Scientist: The target is the type 1 fimbrial protein of Acinetobacter lanii: MVLGISSSAFAATGTINFTGAVNSTTCAGSVSGGSSGSTNDTVTLPVVSKSDLAAANTTAGKTEFTINLTDGNGNKCVQVVEGANKFAVPYFEYDTGKVNTDGRLKNLQTGGASNVDIQLLNSTEDVIDIKLVGAAQQLSVSADNESYKYYAQYFATNTAGEGEVRGTVTYNIIYK

The starting minibinder is: MILAGLTEEEKKKVRAELEPLLDKYGFKAEYEPNEQNGKWFLFVEPPKELEEAKRVYKVAVEVLRKVIQ

Predicted starting complex, target first:
Amino acid sequence: MVLGISSSAFAATGTINFTGAVNSTTCAGSVSGGSSGSTNDTVTLPVVSKSDLAAANTTAGKTEFTINLTDGNGNKCVQVVEGANKFAVPYFEYDTGKVNTDGRLKNLQTGGASNVDIQLLNSTEDVIDIKLVGAAQQLSVSADNESYKYYAQYFATNTAGEGEVRGTVTYNIIYK
Amino acid sequence: MILAGLTEEEKKKVRAELEPLLDKYGFKAEYEPNEQNGKWFLFVEPPKELEEAKRVYKVAVEVLRKVIQ
């Protein structure tokens, strides 16, 4: 963790804490990917320079992560309904304590970087506005619904201040 | 898959504004109640072809942004 460490290029360093709200005892979620220091429930974003976030609507630090949904045997979560398989799909909850009205994660770090949100993107790098769309995964082909790829990045709402960025988001599952 | 959560009022607006556009693309909106919060899940299953799926996603999000203020 490099939070609060001063550097001539230092502008932002961030983490996202994921809270899973599993509605089924047979499906467990974990997070993988992210920068060094990430865990099964956190994604660490890279350190970026203040100049990378110098104007409104600029982005930096795009970082891939995956939500993995598996049953107790390490297999994909599935329910059979009327002879058809339905697979667990994660979605992010709109919680006004964690998500702003633009659908991005608020910076919840007291005394942290000003004018910086965390933005989530789906697997095709389209913006996930959590207020509007809680999950957009697998816009193509596959019934292999076990690992769901996303990206997270810093989003400047105006010229960013220096500091830490800490976001939190809850995800749930739905079978479809 | 496109997944969104709608209030009852937002669902009415989505029916009026999104469904006609989806019909042009040959796709259908499906709605399921969210038992935990009284809202509706909106589902749209985009086409398997990636570029068409991205188009459907873009259209749906643009409509949702107008509806959900």

Nothing here is measured; every structure and binding effect is a model's prediction.

The first round pairs M1F with R65Q. Binder Met1 rests against target Val89, while binder Arg65 forms a salt bridge with target Asp129 and touches Leu132. Would I regret ordering this variant?

Colleague: Probably; predicted binding gets much worse, so the starting design remains the baseline. The variant has no reliable placement on the target. Losing the salt bridge may contribute, but either substitution could be responsible.

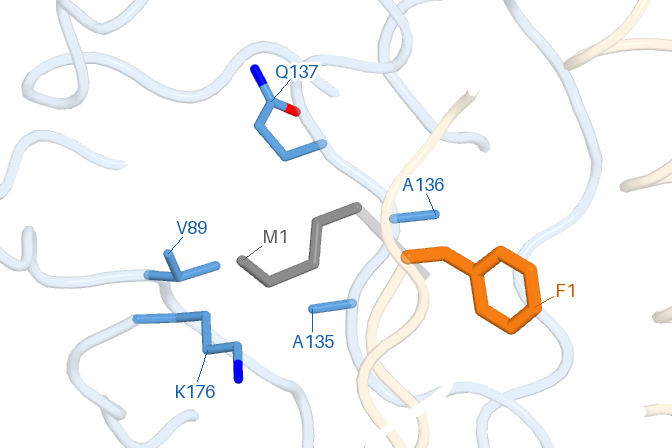
M1F near target Val89, Gln137 and Lys176, with the old side chain gray, the new one orange and target residues blue. These views use one predicted model apiece and draw its polar contacts as dashes; the text goes by what most predictions agree on, which may be fewer bonds.

Scientist: Next come L3W and Q36K. Binder Leu3 lies against target Tyr91; binder Gln36 has no consistent partner. What is the binding consequence?

Colleague: Decline, the model predicts. The bound arrangement is uncertain, though tryptophan may be too bulky for this strand position.

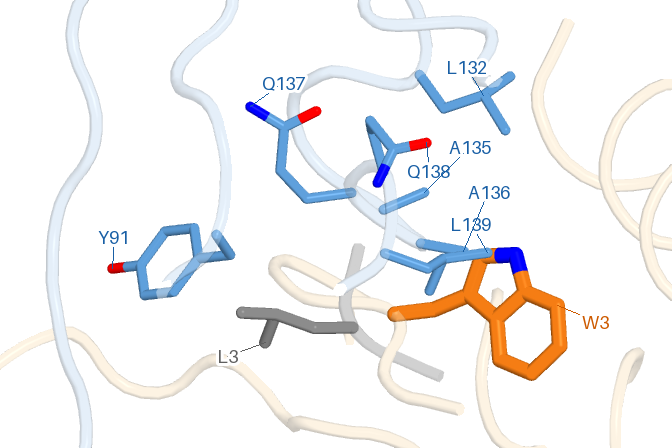
L3W near target Tyr91, Leu132 and Ala135.

Scientist: Consider A4Y, G5A, F41H and V61R. Binder Ala4 and Gly5 graze target Leu132, binder Phe41 meets target Tyr91 and Ile174, and binder Val61 brushes target Val133. Would these hurt how it sticks?

Colleague: Yes, they're predicted to hurt badly, leaving no dependable pose. Polar histidine and charged arginine may suit those hydrophobic partners poorly, but neither is tested alone.

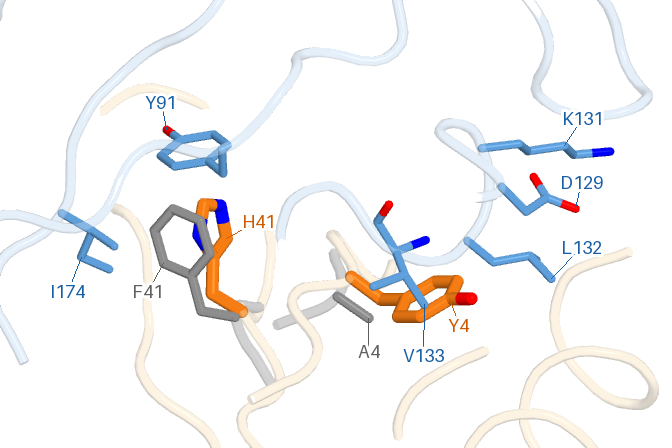
F41H and A4Y near target Tyr91, Leu132 and Ile174.

Scientist: How would A4E and F41P, at those same contacts with target Leu132, Tyr91 and Ile174, change engagement?

Colleague: They greatly weaken predicted engagement, and the docking is unresolved. Proline lacks both the aromatic ring and a backbone hydrogen-bond donor, so it could disturb the binder's sheet; the glutamate may also matter.

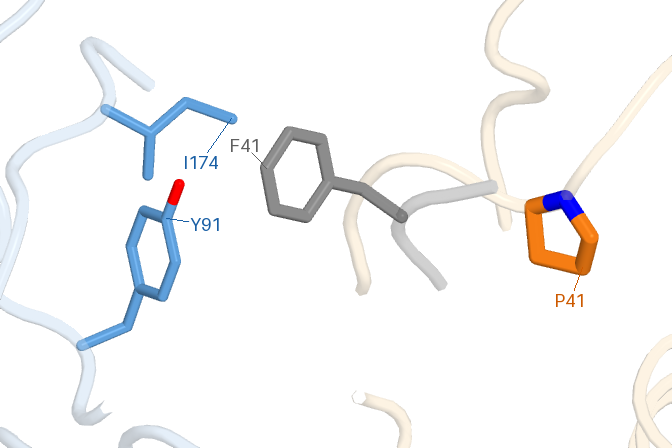
F41P near target Tyr91 and Ile174.

Scientist: Judge G5K with L22K. Binder Gly5 only skims target Leu132, and binder Leu22 makes no lasting contact. Does binding drop?

Colleague: No, predicted binding climbs sharply, and this becomes the baseline. Binder Lys5 lies along target Tyr91 and forms a salt bridge with Glu93. Lysine plausibly fits because its hydrocarbon stem covers the ring while its charged tip reaches the acid. Binder Lys22 has no regular target partner, but an indirect contribution remains possible.

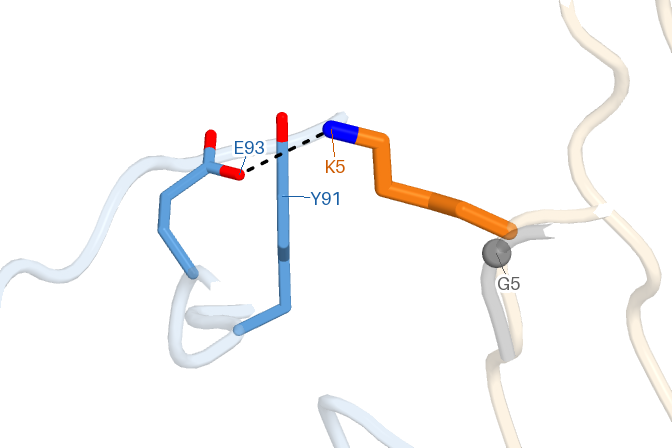
G5K near target Tyr91 and Glu93.

Scientist: Now F41Y, K54V, Y57F and R65L. Besides the binder's Phe41 and Arg65 contacts, these involve its Lys54, which bonds to target Asp126 and the Thr124 backbone, and its Tyr57, which touches target Asp126, Ala136 and Gln138 and hydrogen-bonds to the Val127 backbone. Is this an order I'd regret?

Colleague: Probably; modelled binding is far worse, with no trustworthy pose. The substitutions remove the groups behind those salt bridges and hydrogen bonds, a likely collective cost.

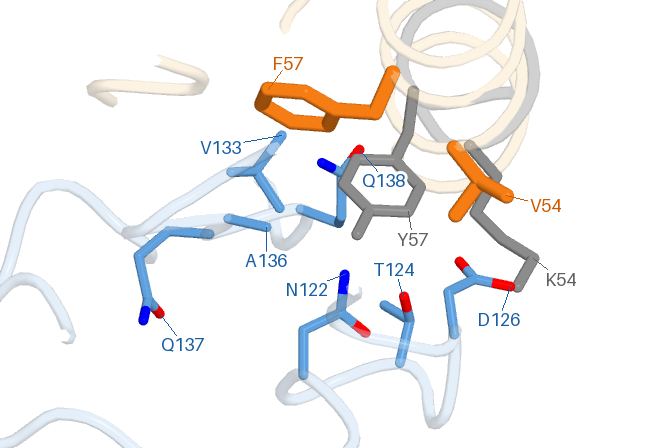
Y57F and K54V near target Thr124, Asp126, Ala136 and Gln138.

Scientist: Take I2F, L3P, A53L and R65H. Binder Ile2 touches target Val133. In this baseline, binder Leu3 contacts target Tyr91, Ala135 and Ile174, pairing backbones with Gly134 and Ala135. Binder Ala53 grazes target Gln138, and binder Arg65 bridges to target Asp129. A verdict on the effect?

Colleague: Decline, and a steep one in the prediction. No clear pose emerges. Proline could interrupt the strand pairing, although the other substitutions may share the blame.

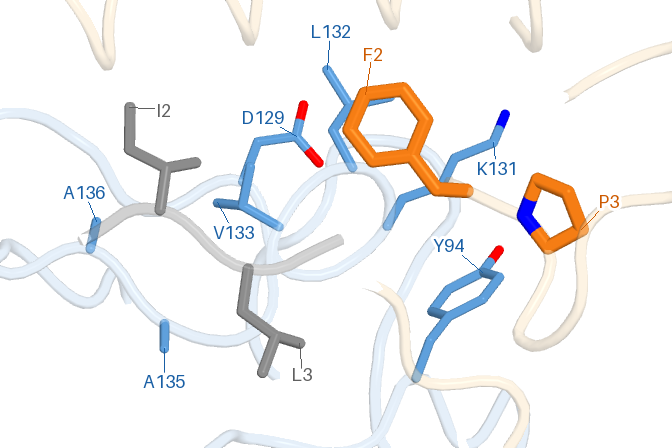
L3P and I2F near target Leu132, Val133 and Ala135.

Scientist: What about M1Y, E32R, F41K and F43M? Binder Met1 touches target Val89 and Lys176 and pairs backbones with Gln137. Binder Glu32 forms a salt bridge with that lysine, while the binder's Phe41 and Phe43 together cover target Tyr91, Ile174 and Lys176. Would binding suffer?

Colleague: Yes, it's expected to suffer severely. The placement is unreliable, but new positive charges might repel target Lys176 just as aromatic packing is removed.

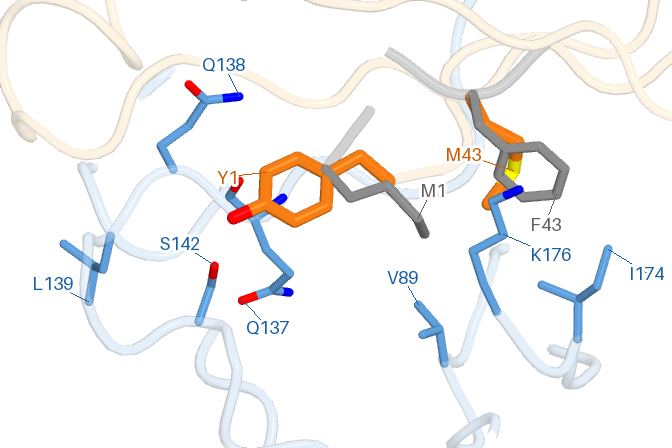
M1Y and F43M near target Val89, Ile174 and Lys176.

Scientist: Next are L3P, K5E, L50K and Y57L. Binder Leu3 pairs with the target's strand, and binder Lys5, Leu50 and Tyr57 reach target Glu93, Leu139 and Val127, respectively. How does engagement change?

Colleague: It weakens greatly in the model, without a settled pose. Proline may spoil the pairing, and glutamate may repel target Glu93, but the effects can't be separated.

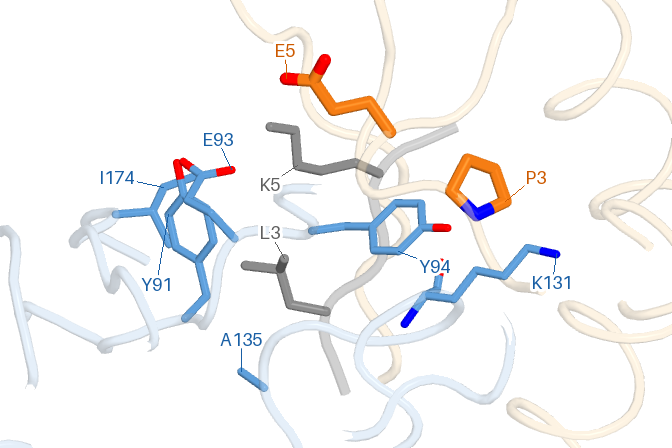
L3P and K5E near target Tyr91, Glu93 and Ala135.

Scientist: Assess E32L with F43M. Binder Glu32 pairs with the charge of target Lys176, and binder Phe43 leans on that lysine and target Ile174. Does binding fall?

Colleague: Yes, computed binding falls a long way. The new contacts are uncertain, but giving up both a salt bridge and an aromatic surface probably loosens this patch.

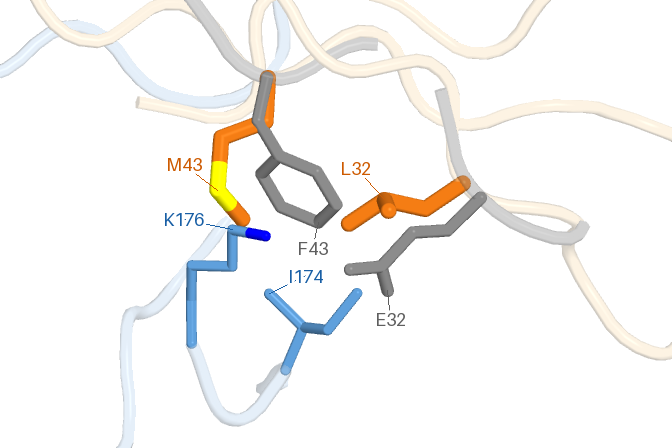
F43M and E32L near target Ile174 and Lys176.

Scientist: I2T alone changes the binder isoleucine resting on target Val133. Would I regret ordering it?

Colleague: Probably; predicted binding is much poorer, with no convincing pose. Threonine keeps the branched shape but is smaller and polar, suggesting that hydrophobic coverage matters here.

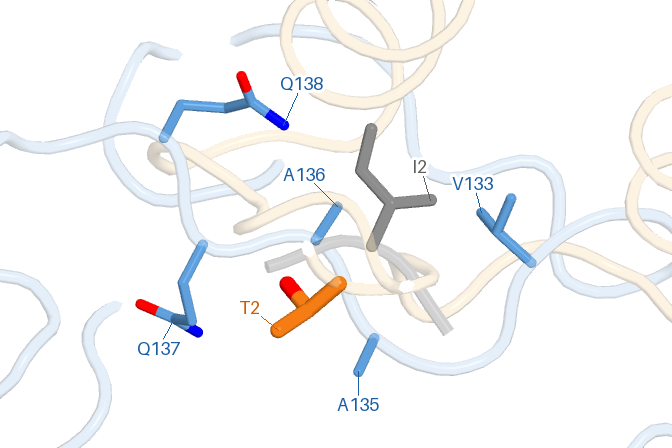
I2T near target Val133, Ala135 and Ala136.

Scientist: And I2A, at that same contact with target Val133?

Colleague: Decline, predicted to be large. Again the pose is uncertain. Alanine is nonpolar but short, so this position seems to need enough hydrophobic bulk.

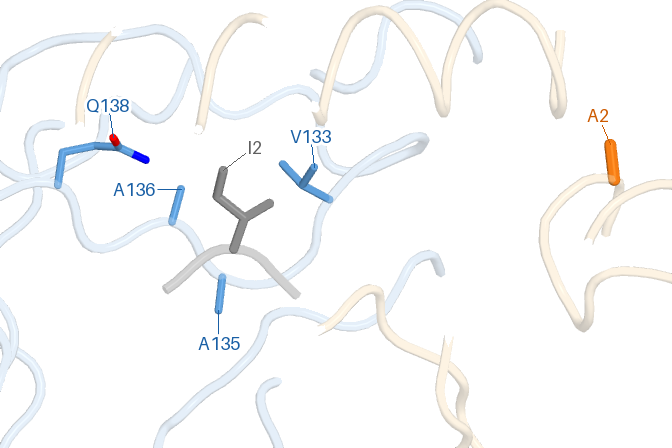
I2A near target Val133, Ala136 and Gln138.

Scientist: L3V alters the binder residue touching target Tyr91, Ala135 and Ile174. Would it hurt the binder's grip?

Colleague: No, it's predicted to help, and it joins the baseline. Binder Val3 keeps those contacts and the backbone bonds to target Gly134 and Ala135, although binder Phe41 loses touch with target Tyr91. The contacts don't explain the gain; perhaps valine's branching at the beta carbon favors the strand conformation.

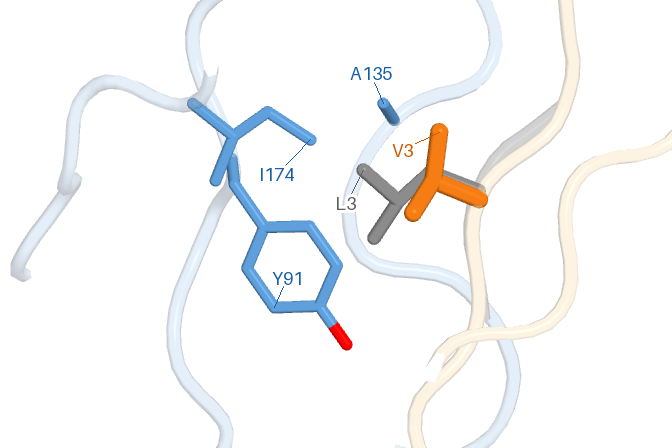
L3V near target Tyr91, Ala135 and Ile174.

Scientist: Now K5Y and I68W. Binder Lys5 lies against target Tyr91, hydrogen-bonds to it through its own backbone, and bridges to target Glu93. Binder Ile68 touches target Leu132. What happens to engagement?

Colleague: Predicted engagement weakens sharply, and the binder can't be placed reliably. Tyrosine gives up the salt bridge and tryptophan may crowd its site; either could matter.

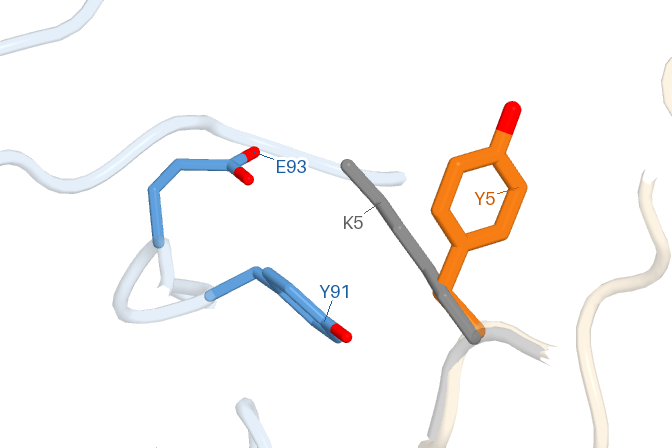
K5Y near target Tyr91 and Glu93.

Scientist: Judge V3I, Q36E, E51K and A60L. Binder Val3 contacts target Tyr91, Ala135 and Ile174, while binder Gln36, Glu51 and Ala60 have no persistent target partners. Does binding drop?

Colleague: No, it rises in the prediction, making this the baseline. Binder Ile3 retains valine's contacts and backbone bonds and also reaches target Val89. Binder Phe43 and Leu50 gain contacts with target Ile174 and Thr124, respectively, while binder Met1 loses target Lys176. Isoleucine plausibly combines strand preference with longer reach, though the other substitutions, still without regular target contacts, could help indirectly.

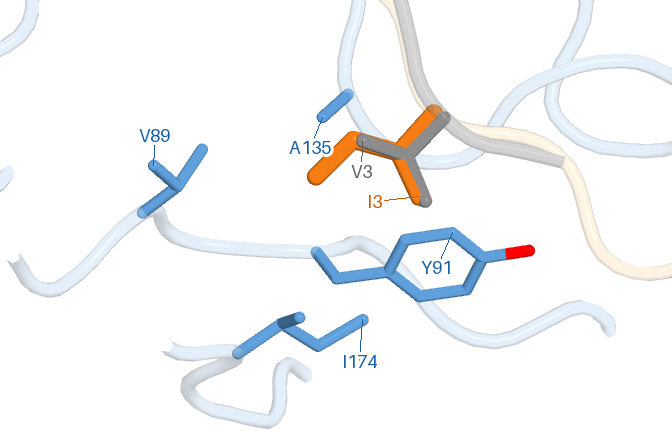
V3I near target Val89, Tyr91, Ala135 and Ile174.

Scientist: Which design is best overall?

Colleague: That one, predicted to bind far better than the start. It carries L3I, G5K, L22K, Q36E, E51K and A60L: MIIAKLTEEEKKKVRAELEPLKDKYGFKAEYEPNEENGKWFLFVEPPKELKEAKRVYKVLVEVLRKVIQ

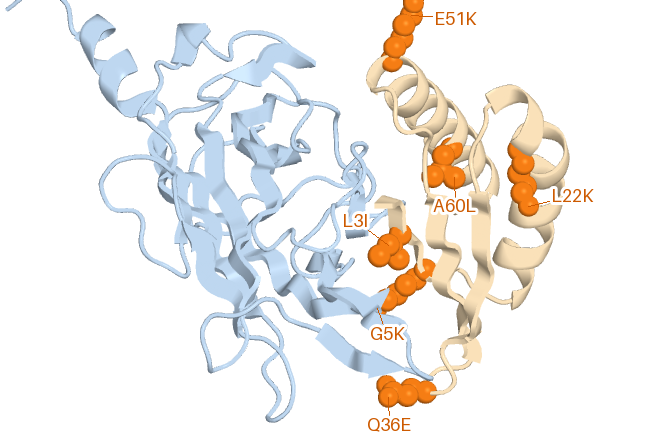
The whole final complex, with the target pale blue, the binder pale orange and side chains that differ from the start as orange spheres.

Scientist: What does this target want from a binder?

Colleague: The predictions favor a first strand that pairs backbones with target Gly134, Ala135 and Gln137. Along it, they favor isoleucine at position 2 against target Val133, a beta-branched hydrophobic residue at 3 against target Tyr91 and Ile174, and lysine at 5 reaching target Glu93.

They also favor keeping the surrounding contacts, though that evidence comes from modelled structures and grouped substitutions. The binder's acidic Glu30 and Glu32 meet target Lys176, and its aromatic Phe41 and Phe43 cover target Ile174. Its basic Lys54 and Arg65 pair with target Asp126 and Asp129, its Tyr57 bonds to the target's Val127 backbone, and its hydrophobic Leu64 and Ile68 cover target Leu132.

The clearest thing to avoid is a small or polar residue at binder position 2. More tentatively, the predictions disfavor proline in the strands, tryptophan at 3, and removing or reversing the charges that form salt bridges.